The target is a YopX family protein from Eubacteriales, or possibly one domain of it. Its site spans several strands, nearby loops and a short helical stretch, mixing acidic side chains with aromatic ones.

Target sequence: MREILFKAKRKNWRDLPKEEWWVEGSYHHQTDYYGESCDKHYIIDGTETDMEGYGEHYEIDLETLCQYTGLKDKNGNRIWENDIISINTYDYMEPSEDFFGKVVYCEAWACWCIQQPDNEKPIPLCECEGSYQTDRFVEGSTFDNPELFEGE

The starting design, a 90-residue minibinder: SLPKLIKEGAQTPKGKKLLLKLKIKLRGFMPHELVDKLFNGDDDDVTDEEKKIMKEGLKEVFRFIKEKDKKLYDKLKKNVPKLHDAVVNQ

Modelled complex:
């Protein structure tokens, strides 16, 4: 079964130690609180519990919300939306093409794509595969490593 | 050493981006774990045999880039000259 996960930076993450910035789990958009309207965005971390035994709720910076692609890189790291990745492909046991860019969801094709820095059309990840082997590597993210994706 | 030269080249934004392009190409010429050690590790963790593999892989990838992507080769030579010279001029 495909994992359905999100990550985001916690609200006011700049006031937190770097190791506490990102949280992972289920995304929850709360629009009601005891009968009153609200507009709160959370990640619920089911691996931790609050004092009442429910999953830990973290209010988030919505601009940083990223969906998990369902893919892991060669080192076992999850590949998330807006990650900056590289891809090495191999055909007939030999190196073939490589790709570099950020992971985006392409609504026109309903698939995950790599968007290269030169503003070319995104390429579906299924079109970035070698016949023998495909190795993907997380190099950073556009949130933490914008210099890797931006132009000169 | 090669890891130190890479660290020095990565001090500028342009050098960092060019070295990332080099890193990606280098994965076709040596084991991925060794590429990671070269780019992220300290000299202390590198054996003499690993140093030999790293140097030969870098020679091969610079030759490949010179032949297949002269623009990238010239940018690497200009922006990380110490690394280029340590690898190519041997």
């Amino acid at each position: 079964m495909r994992e359905i996960l999100f990550k985001a930076k916690r609200k006011n993450w700049r006031d937190l130690p770097k190791e506490e910035w990102w949280v992972e789990g289920s995304y929850h958009h709360q629009t009601d609180y005891y009968g009153e309207s609200c507009d709160k965005h959370y990640i619920i971390d089911g691996t931790e519990t609050d004092m009442e035994g429910y999953g830990e709720h973290y209010e988030i910076d919505l601009e940083t919300l990223c969906q998990y692609t369902g893919l892991k890189d060669k080192n076992g790291n999850r590949i998330w939306e807006n990650d900056i990745i590289s891809i090495n492909t191999y055909d007939y046991m030999e190196p073939s093409e490589d790709f570099f860019g950020k992971v985006v969801y392409c609504e026109a094709w309903a698939c995950w794509c790599i968007q290269q820095p030169d503003n070319e059309k995104p390429i579906p990840l299924c079109e970035c595969e070698g016949s023998y082997q495909t190795d993907r590597f997380v190099e950073g993210s556009t949130f933490d490593n914008p210099e890797l994706f931006e132009g000169e | 050493s090669l890891p130190k030269l890479i660290k020095e080249g990565a001090q500028t934004p342009k050098g960092k981006k060019l070295l990332l392009k080099l890193k990606i190409k280098l994965r076709g010429f040596m084991p991925h774990e060794l590429v990671d050690k070269l780019f992220n590790g300290d000299d202390d963790d590198v054996t003499d045999e690993e140093k030999k593999i790293m140097k030969e892989g870098l020679k091969e990838v610079f030759r490949f880039i010179k032949e297949k992507d002269k623009k990238l080769y010239d940018k690497l030579k200009k922006n990380v000259p110490k690394l280029h010279d340590a690898v190519v001029n041997q």

The binder meets the site mainly through its second helix, which supplies Lys16, Lys17, Leu20, Lys23, Ile24, Lys25 and Arg27, while the third helix adds His32. Every structure and effect on binding here comes from computation, not experiment. Each round alters the best design so far, the parent, and substitutions carry forward only if the variant improves on it.

When round 1 applies Ile24Val, contact with the target is predicted to weaken. The binder's isoleucine rests against target Ser86, Asp98 and Phe100. Valine keeps the backbone hydrogen bond to target Asn88 but, a carbon shorter, misses Phe100, which probably explains the loss.

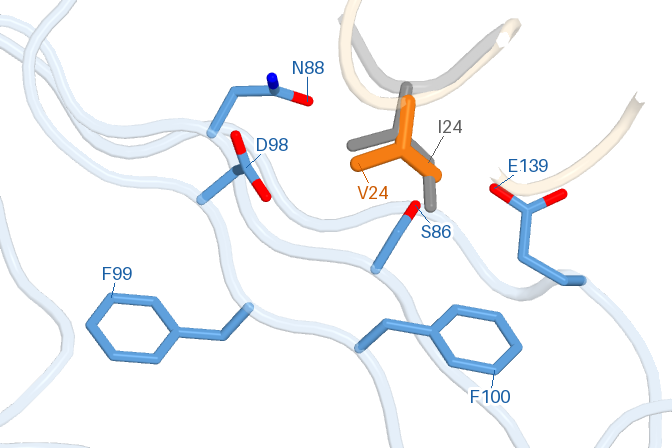
Ile24Val, with the old side chain gray, the new one orange, and target residues including Ser86, Asp98 and Phe100 blue. The close-ups each come from a single predicted structure, whose polar contacts are dashed; the discussion ignores those that don't recur across predictions.

In round 2, the Leu20Phe variant's affinity is estimated to be lower than the parent's. The ring keeps leucine's contacts with target Phe100 and Glu139 and adds Leu148, but binder Arg27 loses its packing against target Asn88. The extra bulk may disturb the neighboring fit.

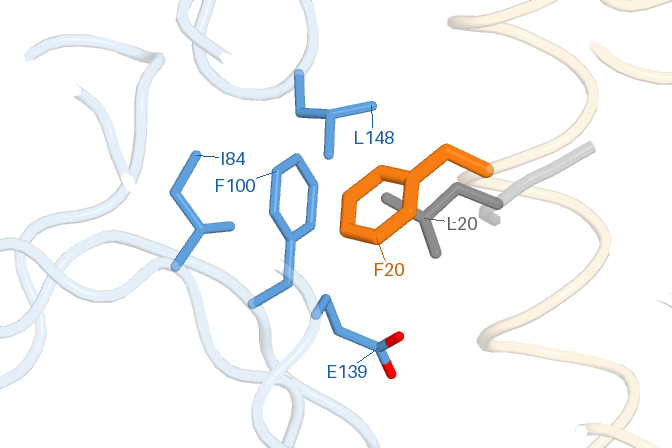
Leu20Phe beside target Phe100, Glu139 and Leu148.

Round 3's His32Asn variant is predicted to perform far worse than the parent. Histidine lies against target Lys74 and Phe137, whereas with asparagine the binder cannot be placed reliably. A small polar amide may cover that patch too poorly.

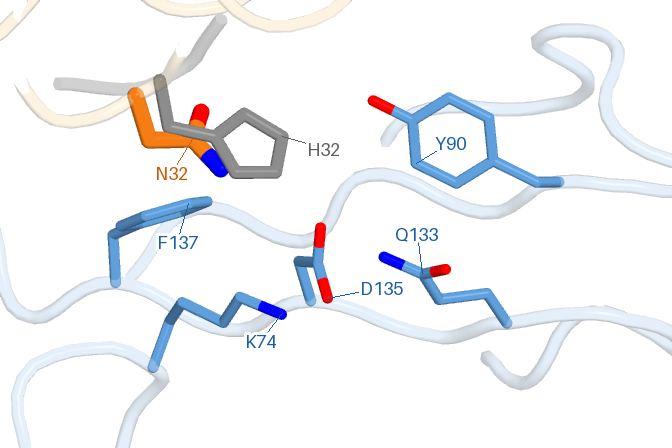
His32Asn near target Lys74 and Phe137.

In round 4, Lys16His+Lys17Glu shows far poorer predicted binding. Binder Lys16 gives up a salt bridge to target Glu147, and Lys17 its hydrogen bonds to the backbone of target Glu150 and Gly151. Their replacements only graze the surface. Losing positive charge beside this acidic stretch is a likely cause, though neither substitution is isolated.

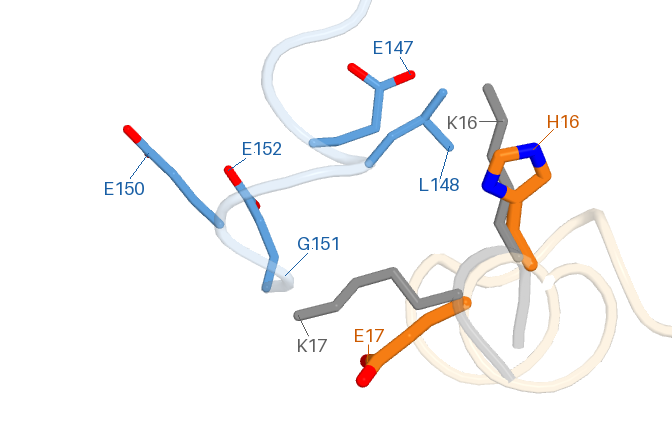
Lys16His+Lys17Glu with target Glu147, Glu150 and Gly151.

With His32Lys in round 5, predicted binding stays about the same, and the parent is retained. Lysine preserves the packing against target Lys74 and Phe137 and adds a hydrogen bond to Asn75. Its long carbon chain seems able to stand in for the ring.

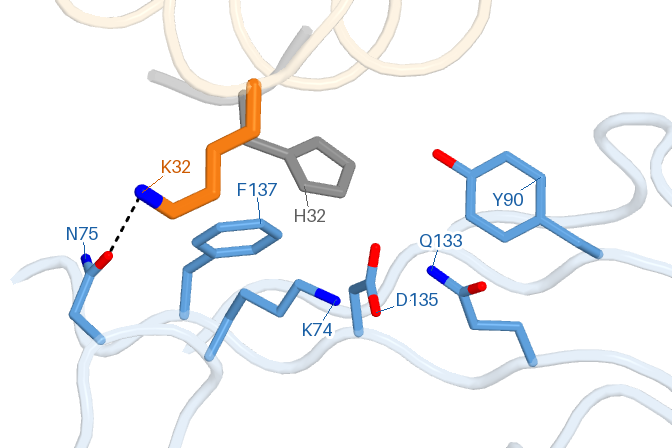
His32Lys among target Lys74, Asn75 and Phe137.

For Lys25Pro+Arg27Ala in round 6, estimated affinity falls far below the parent's, and no dependable bound arrangement emerges. In the parent, Lys25 pairs with target Asp98, while Arg27 pairs with target Glu139, hydrogen-bonds to Ser86 and the Tyr90 backbone, and leans on Asn88 and Phe137. Removing either side chain could be costly, and proline may also distort the helix.

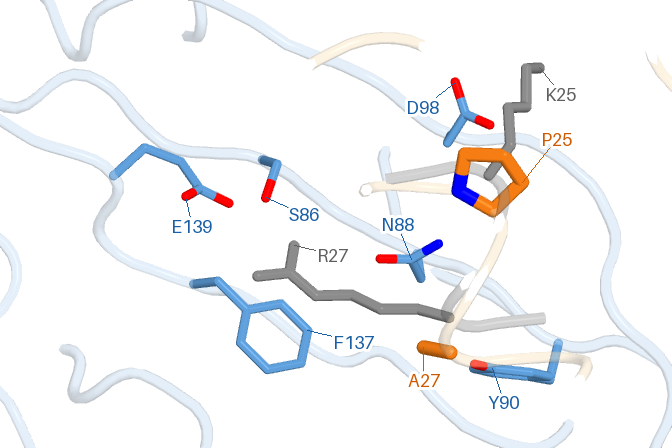
Lys25Pro+Arg27Ala laid onto the parent's pose, with target Ser86, Asp98 and Glu139.

Against the target, round 7's Ile24Asp is expected to fare far worse than the parent. Its placement is uncertain, but the chemistry suggests a reason: a negative charge replaces hydrocarbon beside the target's acidic Asp98 and nonpolar Phe100.

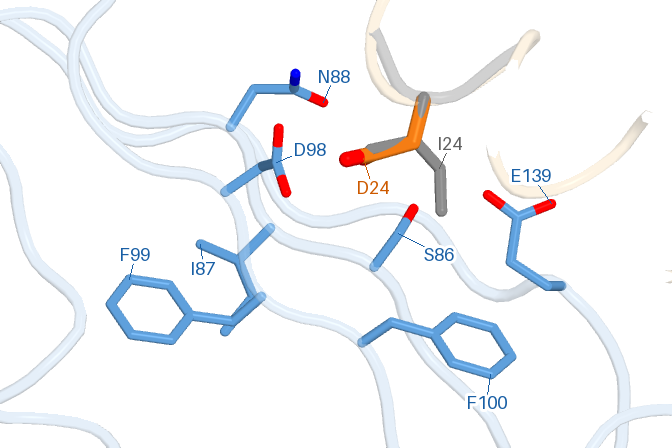
Ile24Asp laid onto the parent's pose, near target Ser86, Asp98 and Phe100.

Round 8's Leu20Ile+Arg27Ile shows much poorer modelled binding, with no convincing docked position. Isoleucine cannot reproduce Arg27's polar bonds to target Ser86 and Glu139, and at binder position 20 it changes the shape facing target Phe100. The two effects cannot be separated here.

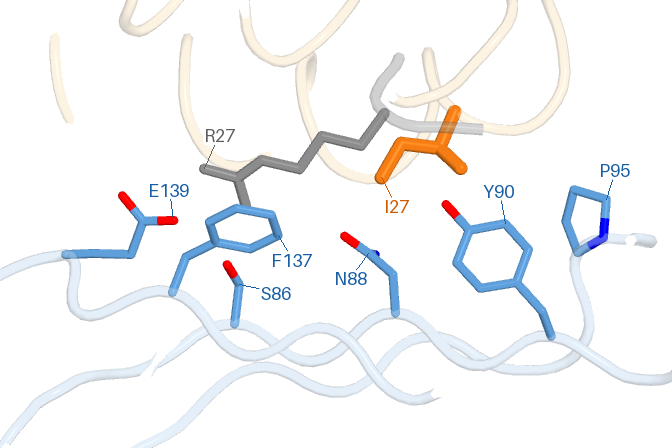
Arg27Ile with target Ser86, Asn88, Phe137 and Glu139.

When round 9 applies Gly28Ile+His32Phe, contact with the target is expected to strengthen, and this variant becomes the parent. Glycine hardly reaches target Tyr90 and Pro95, while isoleucine settles against Pro95. Phenylalanine keeps histidine's contacts with target Lys74 and Phe137 and adds Asn75, to which binder Asp36 now hydrogen-bonds. Fuller packing from either substitution, or both, apparently outweighs losing Lys25's packing against target Asp98 and Arg27's bond to the target's Tyr90 backbone.

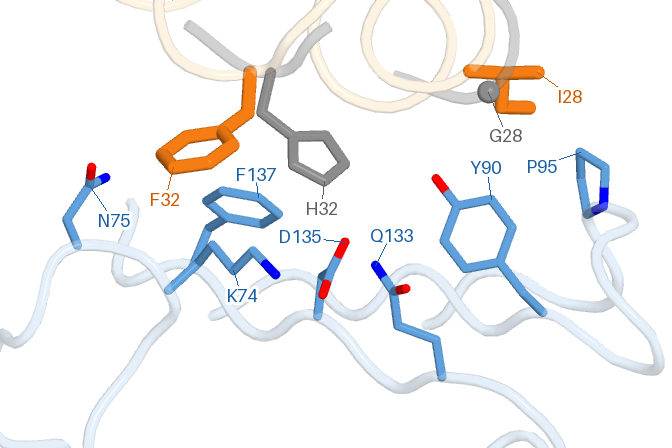
Gly28Ile+His32Phe with target Lys74, Asn75, Pro95 and Phe137.

In round 10, the Lys17Arg variant's affinity is estimated to exceed the parent's, so the substitution is kept. Lysine offers a hydrogen bond to the backbone of target Glu150. Arginine bonds to the Glu147 backbone instead, lies along Glu147, Leu148 and Glu150, and forms salt bridges with Glu150 and Glu152. Its broad, charged guanidinium group appears well suited to this acidic end of the target.

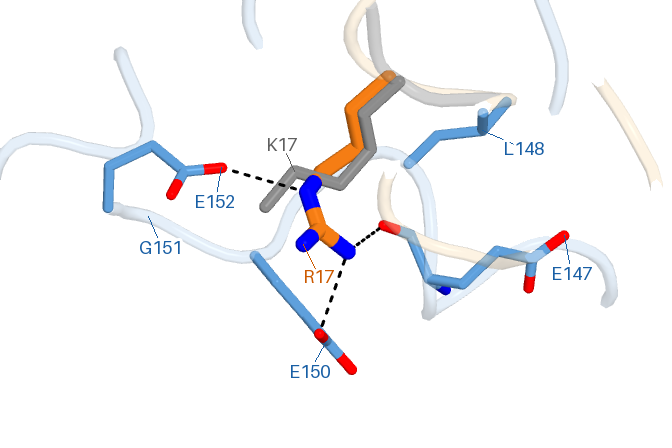
Lys17Arg beside target Glu147, Leu148, Glu150 and Glu152.

Round 11's Arg27His is predicted to perform worse than the parent. Histidine still touches target Asn88 and Phe137 and hydrogen-bonds to Asn88, but the links to Ser86 and Glu139 disappear, probably because it is shorter and mostly neutral. Binder Asp36 also loses its bond to target Asn75.

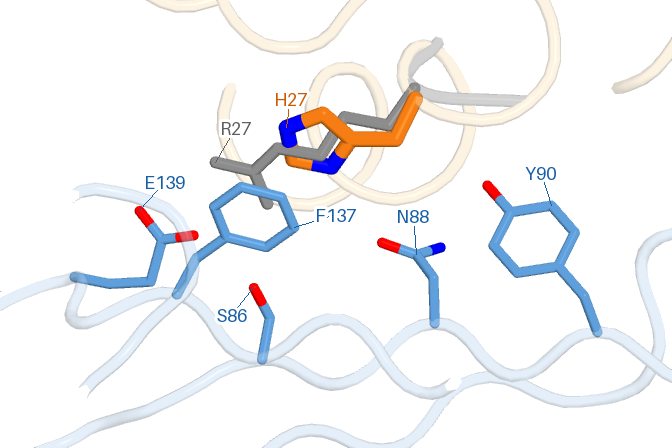
Arg27His near target Ser86, Asn88, Phe137 and Glu139.

In round 12, Arg17Lys+Ile28Arg shows poorer computed binding. Arg28 keeps the contact with target Pro95 and gains Asn88, hydrogen bonds to the Thr89 and Glu97 backbone, and a salt bridge with Asp98. However, binder position 17 loses its salt bridges, and Ile24 loses its hold on target Asn88 and Asp98. Since lysine already trailed arginine at 17, Arg28 is not necessarily to blame.

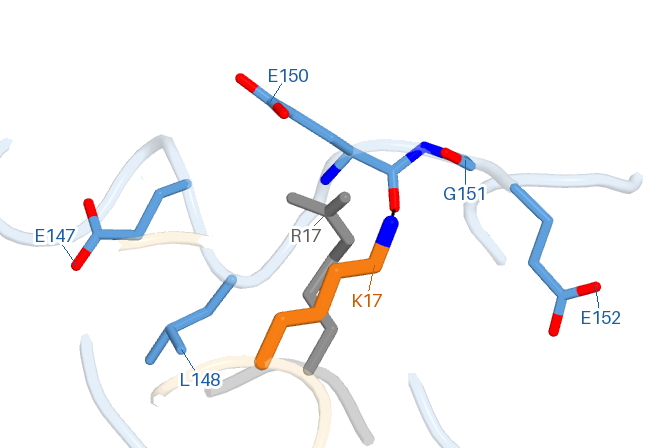
Arg17Lys with target Glu147, Glu150, Gly151 and Glu152.

With Arg17Ala in round 13, contact is predicted to weaken sharply. Alanine merely brushes target Glu147 and Leu148. A methyl group offers neither charge nor reach, which likely accounts for the drop.

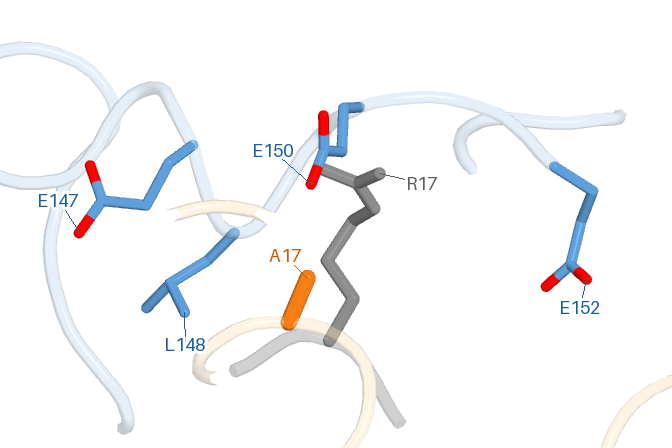
Arg17Ala beside target Glu147 and Leu148.

For Arg27Ile alone in round 14, affinity is estimated to be far below the parent's, and the binder has no reliable placement. This substitution is therefore damaging even with Leu20 intact, presumably because a short hydrocarbon cannot serve target Ser86 and Glu139.

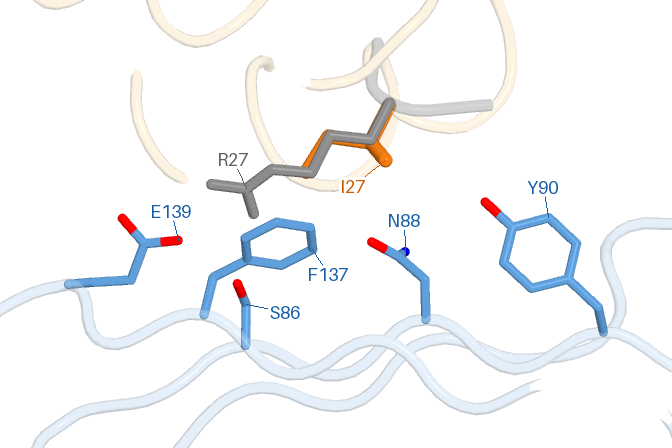
Arg27Ile facing target Ser86, Phe137 and Glu139.

Round 15's Arg17Leu is expected to perform far worse than the parent. Leucine retains packing against target Leu148, and binder Pro13 now meets target Glu147, but arginine's hydrogen bond and salt bridges are gone. Nonpolar contact alone seems insufficient here.

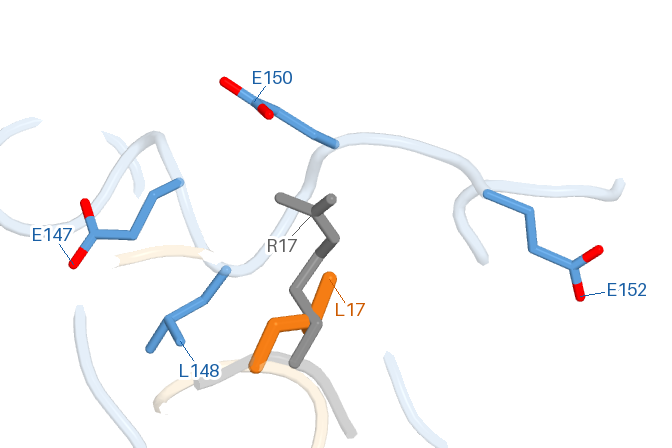
Arg17Leu near target Glu147, Leu148 and Glu150.

In round 16, Arg17Gln+Asp36Glu shows poorer predicted binding. Glutamine hydrogen-bonds to the backbone of target Glu147 and Glu150 but, being neutral, forms no salt bridges. On the binder's third helix, Glu36 loses aspartate's bond to target Asn75 and only skims Asn75 and Phe137. Either change could contribute.

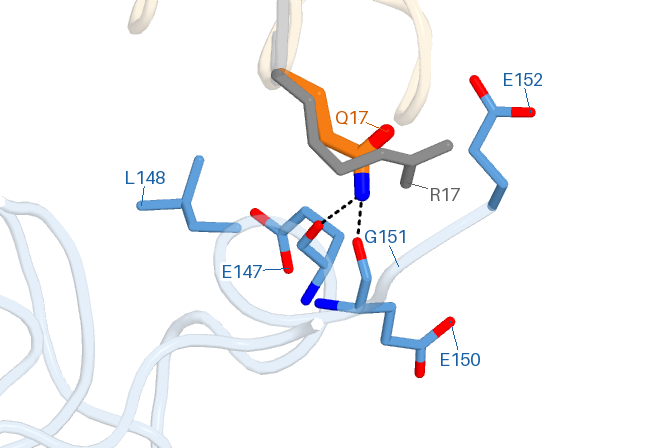
Arg17Gln with target Glu147, Glu150 and Glu152.

When round 17 applies Arg27Lys, contact is predicted to weaken greatly. Lysine keeps the positive charge and the packing against target Asn88 and Phe137, yet bonds to neither Ser86 nor Glu139. Binder Arg17 also loses its salt bridge to target Glu150. Arginine's reach and forked tip appear to matter beyond its charge.

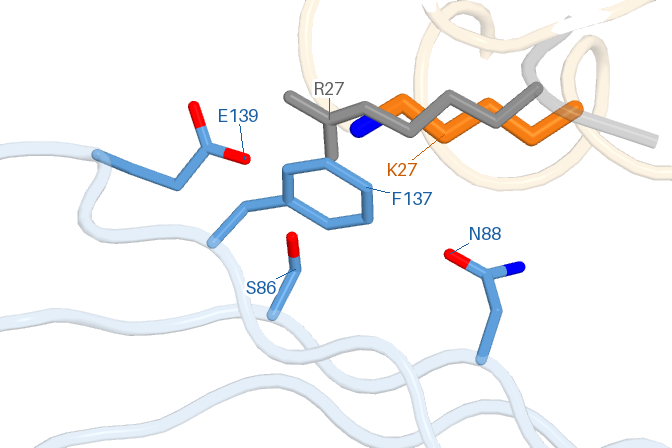
Arg27Lys among target Ser86, Asn88, Phe137 and Glu139.

In round 18, the Ile28Tyr variant's affinity is estimated to be higher than the parent's, and it is kept. Where isoleucine rests only against target Pro95, tyrosine also covers Asn88 and Tyr90 and hydrogen-bonds to the backbone of Thr89 and Glu97. A broad ring with a polar tip plausibly suits this spot, enough to offset binder Asp36 losing its bond to target Asn75.

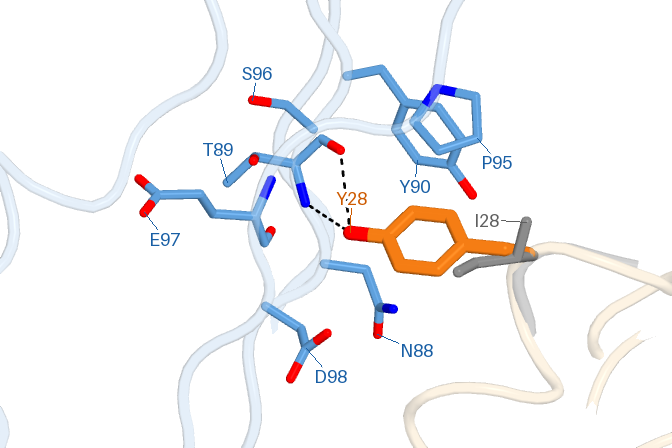
Ile28Tyr with target Asn88, Thr89, Tyr90, Pro95 and Glu97.

The best design overall thus carries Lys17Arg+Gly28Tyr+His32Phe. It is predicted to bind far better than the starting design, and its interface is modelled with confidence.

Final sequence: SLPKLIKEGAQTPKGKRLLLKLKIKLRYFMPFELVDKLFNGDDDDVTDEEKKIMKEGLKEVFRFIKEKDKKLYDKLKKNVPKLHDAVVNQ

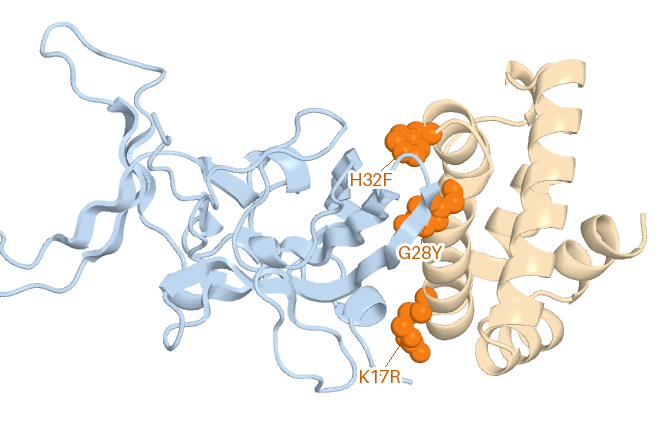
The final complex, with the target pale blue, the binder pale orange, and side chains that differ from the start as orange spheres.

For this target, the predictions favor a helix carrying two arginines. Binder Arg27 links target Ser86 and Glu139 while lying against Asn88 and Phe137, and binder Arg17 engages the target's acidic stretch from Glu147 to Glu152. Between them, the binder's Leu20 and Ile24 cover target Phe100, and its Lys16, Lys23 and Lys25 pair with target Glu147, Glu139 and Asp98, although these lysines are never tested individually.

At binder position 28, the models favor tyrosine, which combines packing with hydrogen bonds to the target's backbone. Position 32 appears to need a side chain large enough to span target Lys74 and Phe137: histidine and lysine do comparably, and phenylalanine arrives only as part of a favorable pair. The predictions argue against replacing either arginine, even with lysine, against a shorter or acidic residue at 24, and against phenylalanine at 20 or asparagine at 32.